A single arginine stands among the many hydrophobic residues at this site on a fimbrial protein from Enterobacterales, and the binder facing it is a nanobody. Every structure and binding effect described here is a computer prediction, and none has been measured.

Target sequence: MNLTDCNLDTYQNVTIRFSGKEEPLLPKRLALDTPSGAKGIAVGIYHANKLVGINSSTDSIVLQSGDNTILFSARIEKIRDDLIQSGDLMATANFTLSYL

Starting nanobody: DVQLVESGGGLVHPGGSLRLSCAASGRSFSIIAMGWFRQAPGKDREFVAAIGWSDGSTYYADSVQGRFTISRDNDKNSVYLQMNSLKPEDTAVYYCAALLSSFSGGQLLIRNYWGRGTQVTVSS

Numbering runs sequentially along each chain, with no antibody scheme. In the starting model, the binder's CDR3 lies alongside a target strand, with Gly106, Leu108, Ile110 and Asn112 making backbone hydrogen bonds to target Phe95, Ala93, Ala91 and Leu89. Each variant is built on the best design so far, the incumbent.

## Variant 1: Ile110Arg/Arg111Lys

The binder bearing Ile110Arg/Arg111Lys is predicted to fall far short of the starting design. Binder Ile110 normally rests against target Val43 and Ala91, while Arg111 only grazes the target. The variant cannot be placed reliably. A charge forced into a hydrophobic spot is the likely problem, though neither mutation is tested alone.

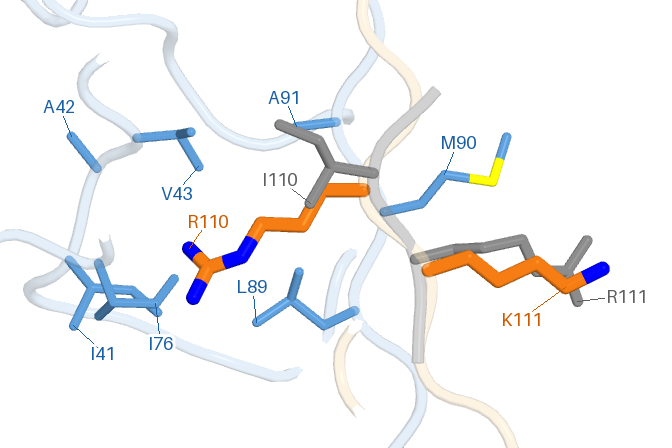
Ile110Arg/Arg111Lys laid onto the earlier pose, with old side chains gray, new ones orange, and target residues including Val43, Met90 and Ala91 blue. Dashes in these pictures mark polar contacts in a single prediction; the description keeps to bonds found in a majority of the models.

## Variant 2: Leu109Asp/Ile110Val

Leu109Asp/Ile110Val versus the incumbent: the predicted advantage goes to the variant. Binder position 109 trades packing against target Met90 for a hydrogen bond to Thr92. Val110 keeps its backbone bond but touches target Leu32 in place of Val43 and Ala91, and binder Ala33 and Tyr59 pick up target Ile76. The credit cannot be divided, and both mutations carry forward.

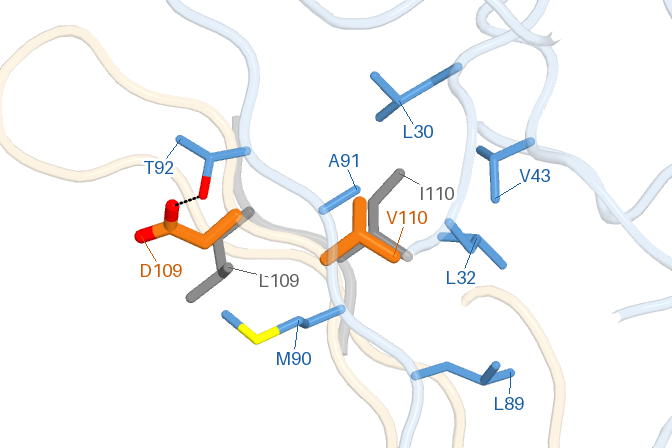
Leu109Asp/Ile110Val beside target Leu32, Val43, Met90 and Thr92.

## Variant 3: Ile32Val/Val110Ile

Placed in the incumbent, Ile32Val/Val110Ile seems favorable to modelled binding. The restored Ile110 reaches target Val43 again, while Val32 in CDR1 touches target Ala74 and Arg75 just as isoleucine does. Better filling near Val43 is plausible, but either mutation could be responsible. Both are kept.

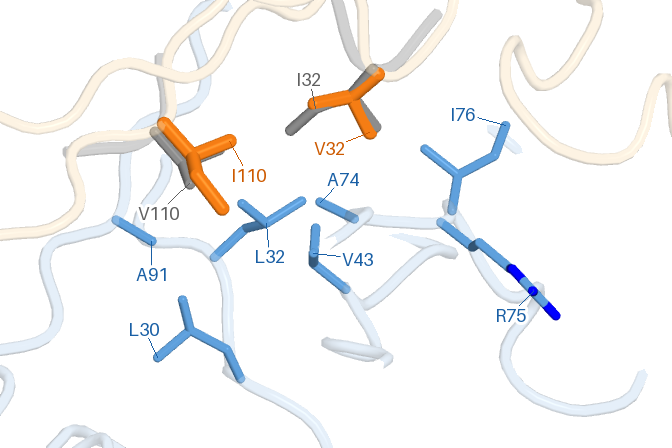
Ile32Val/Val110Ile with target Val43, Ala74, Arg75 and Ala91.

## Variant 4: Gly52Asn

With Gly52Asn, the binder is predicted to outperform the incumbent. The CDR2 glycine hardly reaches the target, whereas asparagine lies against target Arg75 and Ile76 and hydrogen-bonds to the Ile76 backbone. Binder Asp55 also gains a salt bridge to Arg75, and Tyr59 a bond to the target's Lys78 backbone. The small amide probably fills a gap and settles the loop. Asn52 carries forward.

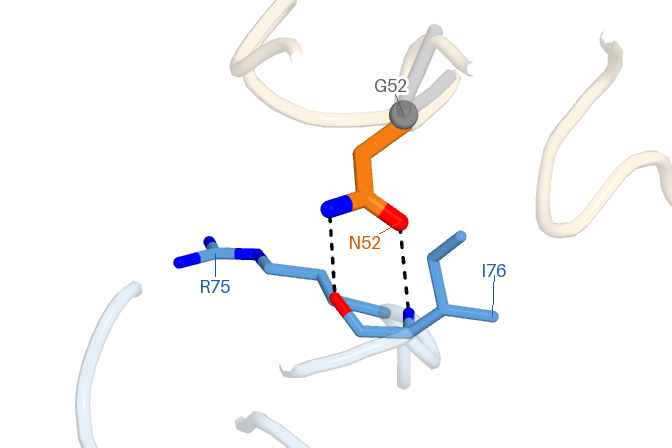
Gly52Asn next to target Arg75 and Ile76.

## Variant 5: Gly106Leu

Gly106Leu against the incumbent is a tie in predicted binding. Leucine keeps the backbone bond to target Phe95 and adds packing against it, apparently for no net benefit. Glycine stays.

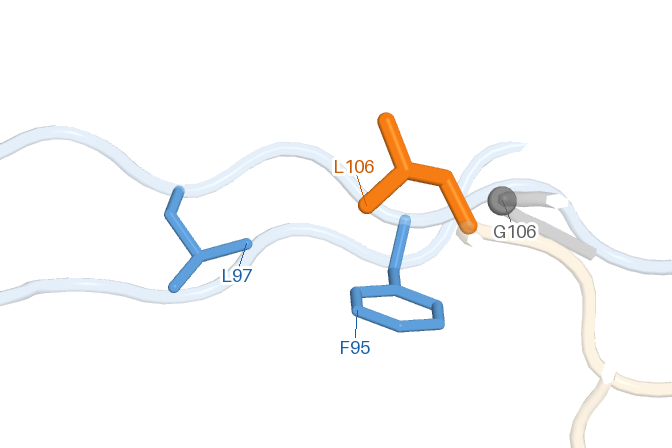
Gly106Leu near target Phe95 and Leu97.

## Variant 6: Asn112His

Asn112His appears unfavorable to computed binding. Asparagine hydrogen-bonds to the backbone of target Gly87 and Leu89. Histidine keeps the main-chain pairing and the Gly87 bond, but loses the side-chain bond to Leu89 and the packing against target Asp88. The compact amide seems the better fit, and it stays.

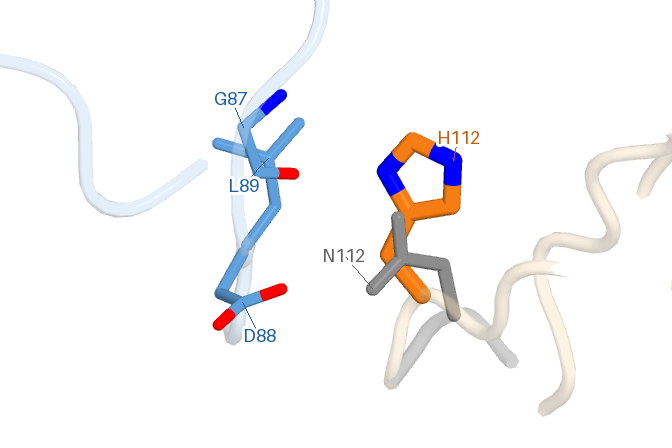
Asn112His beside target Gly87, Asp88 and Leu89.

## Variant 7: Asn52Asp

The Asn52Asp binder is predicted to underperform the incumbent badly. No trustworthy pose emerges, so any explanation is inference. Aspartate has asparagine's shape but lacks its hydrogen-bond donor, which the backbone of target Ile76 may need. Having target Arg75 nearby is evidently not enough to make an acid welcome.

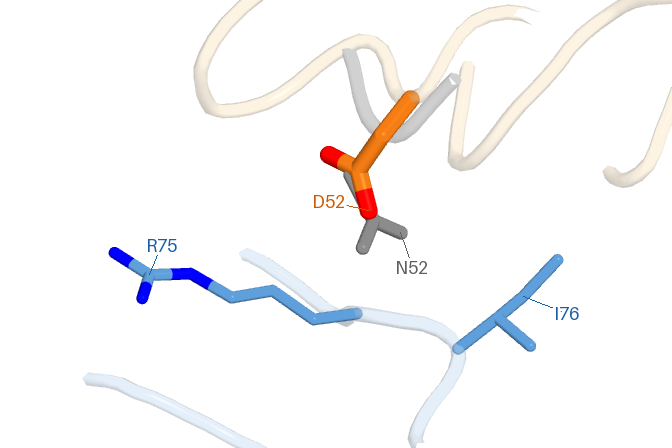
Asn52Asp with target Arg75 and Ile76.

## Variant 8: Ser54Arg/Leu108Thr

Ser54Arg/Leu108Thr versus the incumbent: a large predicted advantage to the incumbent. Binder Ser54 normally hydrogen-bonds to target Arg75, and Leu108 nestles against target Phe18 and Ile45. The variant has no dependable placement. Repulsion between arginines, lost hydrophobic bulk, or both could account for that.

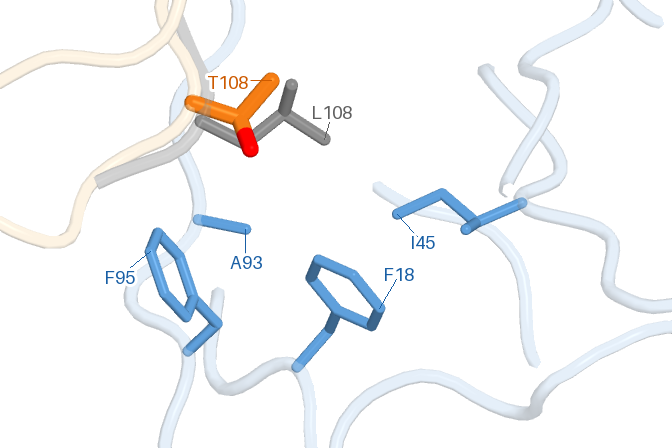
Leu108Thr laid onto the earlier pose, near target Phe18, Ile45 and Ala93.

## Variant 9: Tyr59Ile/Asn112Val

In the incumbent, Tyr59Ile/Asn112Val looks detrimental to modelled binding. Ile59 still touches target Ile76 and Lys78 but gives up Glu77, Ile84 and the bond to the Lys78 backbone. Val112 retains its packing and main-chain pairing. Both positions lose side-chain hydrogen bonds, so either may contribute.

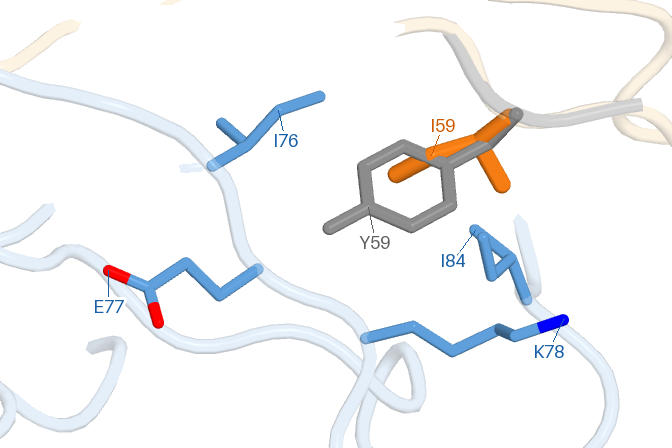
Tyr59Ile among target Ile76, Glu77, Lys78 and Ile84.

## Variant 10: Leu108Ile

The binder bearing Leu108Ile is expected to perform like the incumbent. Isoleucine keeps the backbone bond and the contact with target Phe18, while exchanging packing against target Ile45 for Ala93. Either hydrophobic shape seems acceptable, and leucine stays.

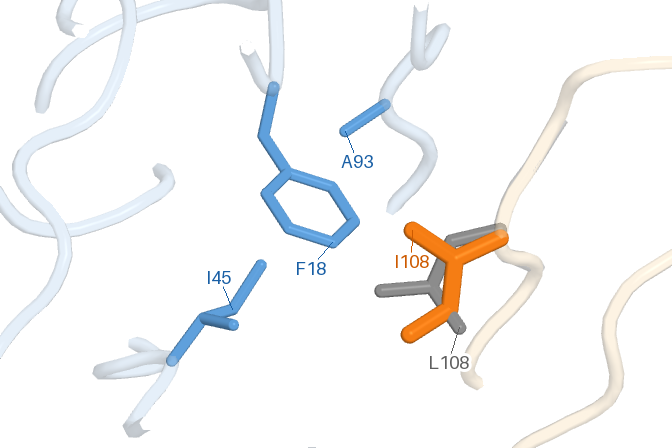
Leu108Ile with target Phe18, Ile45 and Ala93.

## Variant 11: Tyr59Asp/Phe103Tyr

Between Tyr59Asp/Phe103Tyr and the incumbent, predicted binding favors the incumbent. Asp59 forms a salt bridge with target Lys78 but loses the backbone bond and the ring's wider contacts. Tyr103 touches target Phe95 as before. The salt bridge may be poor compensation, although a cost from Tyr103 cannot be excluded.

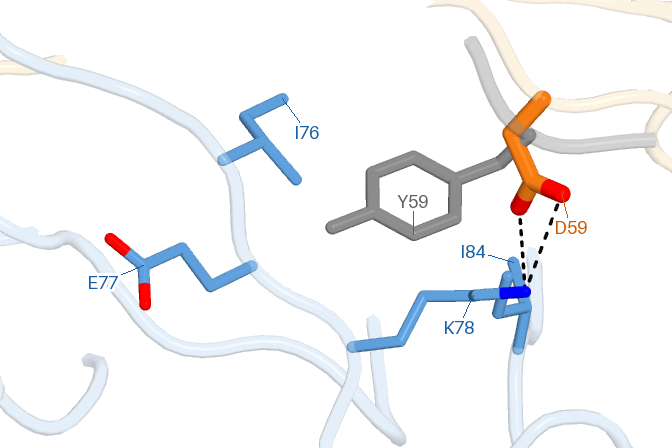
Tyr59Asp beside target Ile76, Glu77, Lys78 and Ile84.

## Variant 12: Asn52Val/Gly106Val

Asn52Val/Gly106Val seems highly unfavorable to computed binding. The pose is too uncertain to read. Valine cannot reproduce the side-chain bond from binder Asn52 to target Ile76, and position 106 tolerates leucine, so suspicion falls on 52. Still, a beta-branched residue at 106 could have its own cost.

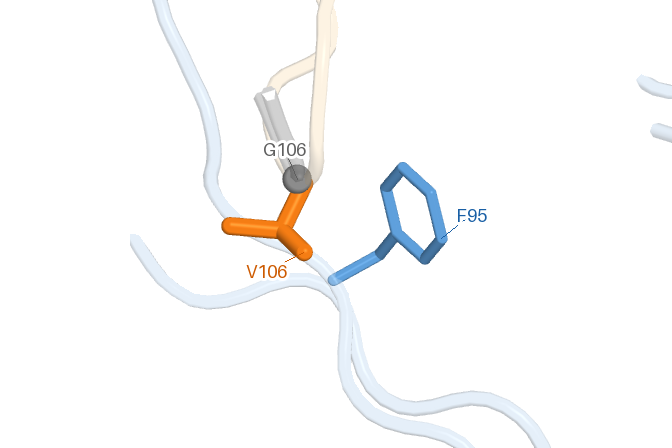
Gly106Val next to target Phe95.

## Variant 13: Asn52Gln

With Asn52Gln, the binder is predicted to trail the incumbent by a wide margin. Glutamine still bonds to the backbone of target Ile76 but no longer packs against that residue, and neither do binder Ala33 and Tyr59. The extra methylene probably spoils the close fit, so length seems to matter along with chemistry.

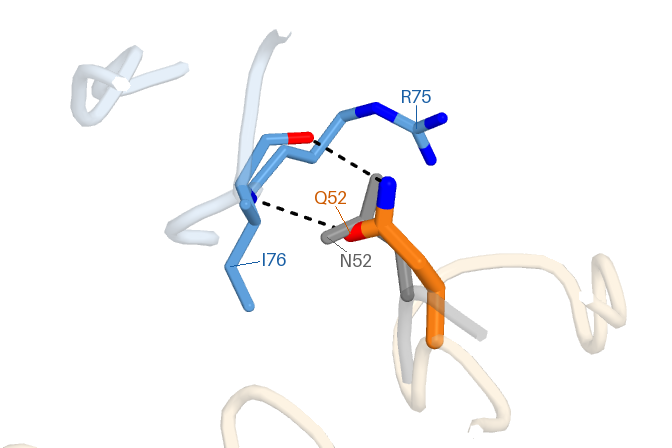
Asn52Gln with target Arg75 and Ile76.

## Variant 14: Tyr59Arg

Tyr59Arg versus the incumbent: the incumbent is far ahead in predicted binding. Tyrosine's packing and hydrogen bond give way to a positive charge near target Lys78. Binder Asn52 and Asp55 also lose packing against target Arg75, suggesting that repulsion and the missing ring disturb much of CDR2.

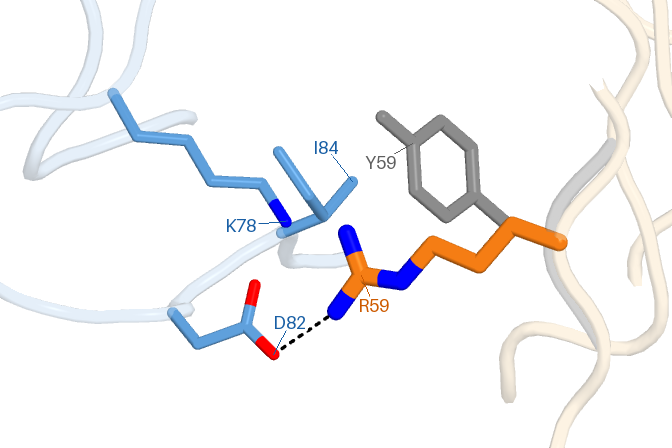
Tyr59Arg near target Lys78, Asp82 and Ile84, with the old binder laid onto the new pose.

## Variant 15: Gln107Tyr

Gln107Tyr appears inconsequential for modelled binding. A hydrogen bond to target Asn94 is replaced by ring packing against Thr92 and Asn94, seemingly an even trade. Glutamine stays.

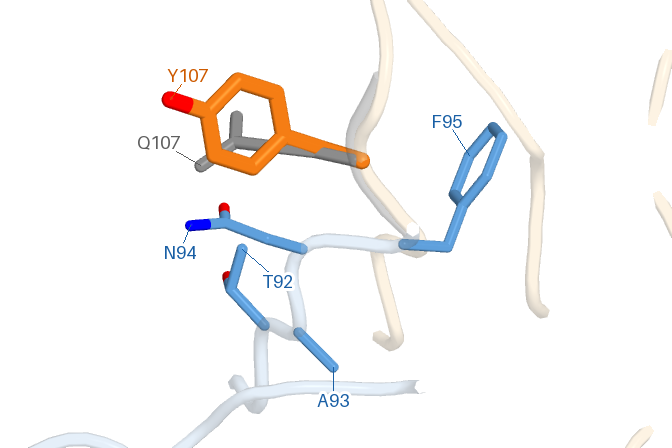
Gln107Tyr beside target Thr92 and Asn94.

## Variant 16: Asp109Leu

The binder bearing Asp109Leu is predicted to beat the incumbent. Asp109, without its bond to target Thr92 since variant 4, only brushes the strand. Leucine recovers contact with target Met90, whose nonpolar side chain probably suits it better. This return to the starting residue carries forward, showing why mutations accepted in pairs deserve a separate test.

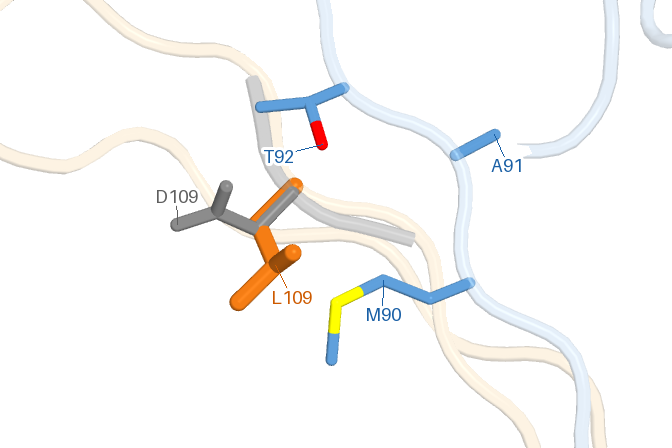
Asp109Leu with target Met90, Ala91 and Thr92.

## Variant 17: Asn52Val/Ile110Leu

Asn52Val/Ile110Leu against the incumbent: predicted binding strongly favors the incumbent. Leu110 preserves the contacts with target Val43 and Ala91. Val52 finds no lasting partner, and binder Ser54 loses its bond to target Arg75. That points to position 52 without isolating it.

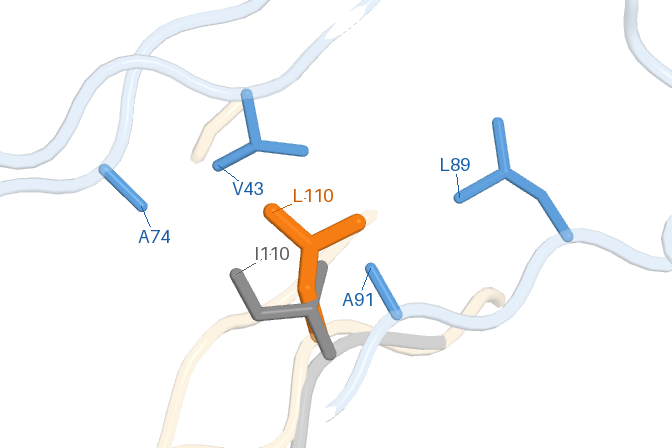
Ile110Leu among target Val43, Ala74, Leu89 and Ala91.

## Variant 18: Leu99Asp

Placed in the incumbent, Leu99Asp seems very damaging to computed binding. Binder Leu99 normally leans on target Leu89. With aspartate the pose shifts, the new side chain hydrogen-bonds to the target's Tyr99, and binder Tyr59 loses target Ile76 and Glu77. The original hydrophobic setting probably cannot accommodate a carboxylate.

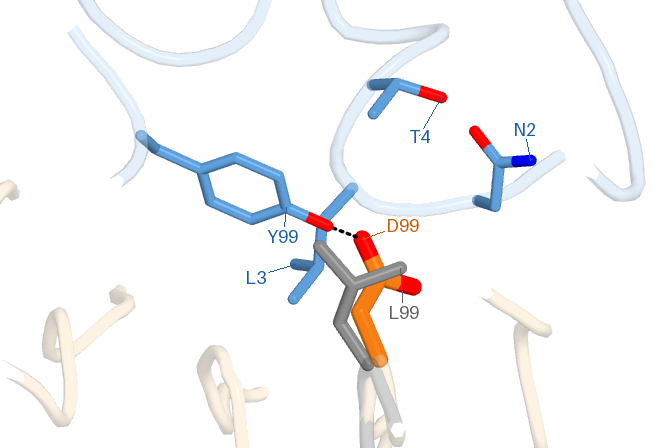
Leu99Asp near target Asn2, Leu3, Thr4 and Tyr99, with the old binder laid onto the new pose.

## Variant 19: Asn52Arg/Asn112Arg

The Asn52Arg/Asn112Arg binder is predicted to do far worse than the incumbent. Arg52 scarcely reaches target Ile76, while Arg112 gains a bond to the backbone of target Gln85 but loses its side-chain bond to Leu89. A long cation near target Arg75 is a plausible culprit, though the two effects are not separated.

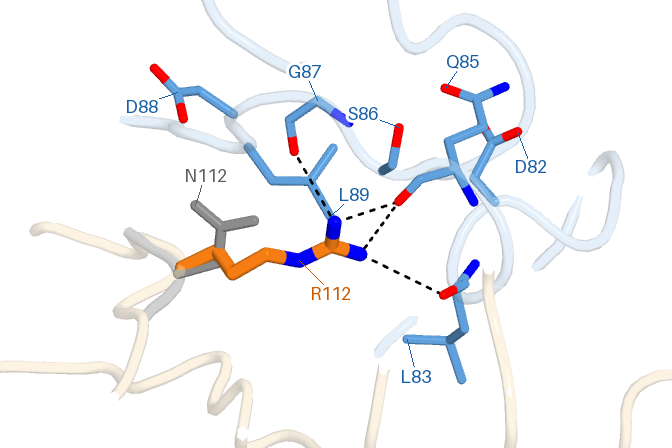
Asn112Arg beside target Gln85, Gly87, Asp88 and Leu89.

## What this target wants

The best design overall is variant 16, predicted to bind far better than the start. After the reversions, its only net mutations are Ile32Val/Gly52Asn.

Final nanobody: DVQLVESGGGLVHPGGSLRLSCAASGRSFSIVAMGWFRQAPGKDREFVAAINWSDGSTYYADSVQGRFTISRDNDKNSVYLQMNSLKPEDTAVYYCAALLSSFSGGQLLIRNYWGRGTQVTVSS

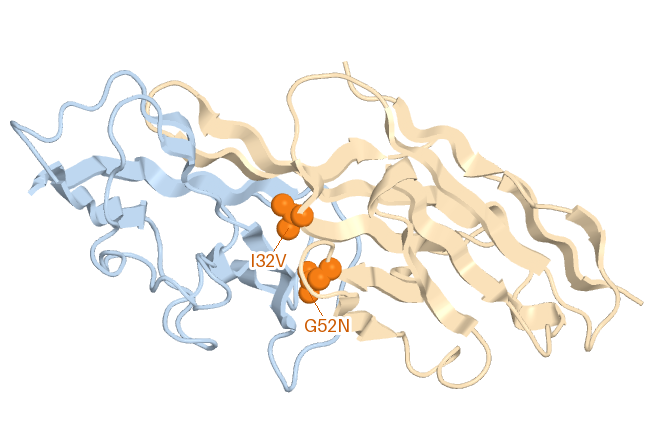
The final complex, with the target pale blue, the binder pale orange, and the Ile32Val/Gly52Asn side chains as orange spheres.

The predictions favor a CDR3 that pairs its backbone with the target strand from Leu89 to Phe95 and covers the neighboring hydrophobic surface. Binder Leu99 meets target Leu89, Phe103 meets target Phe95, Leu109 meets target Met90, and Ile110 meets target Val43. Leucine or isoleucine serves at binder position 108, and asparagine is preferred at 112. Positions 106 and 107 accept leucine and tyrosine, respectively, without gain.

Along the target's Arg75 to Lys78 stretch, the models favor a short, neutral amide at binder position 52 and a tyrosine at 59, each combining packing with a bond to the target backbone. Binder Ser54 and Asp55 supply polar partners for target Arg75. The contribution of binder Val32 is never isolated.

The predictions argue against replacing binder Asn52, even with aspartate or glutamine, and against an acid at 99 or an arginine at 59. Paired mutations suggest, less firmly, avoiding charge at 110, arginine at 54 and a small polar residue at 108.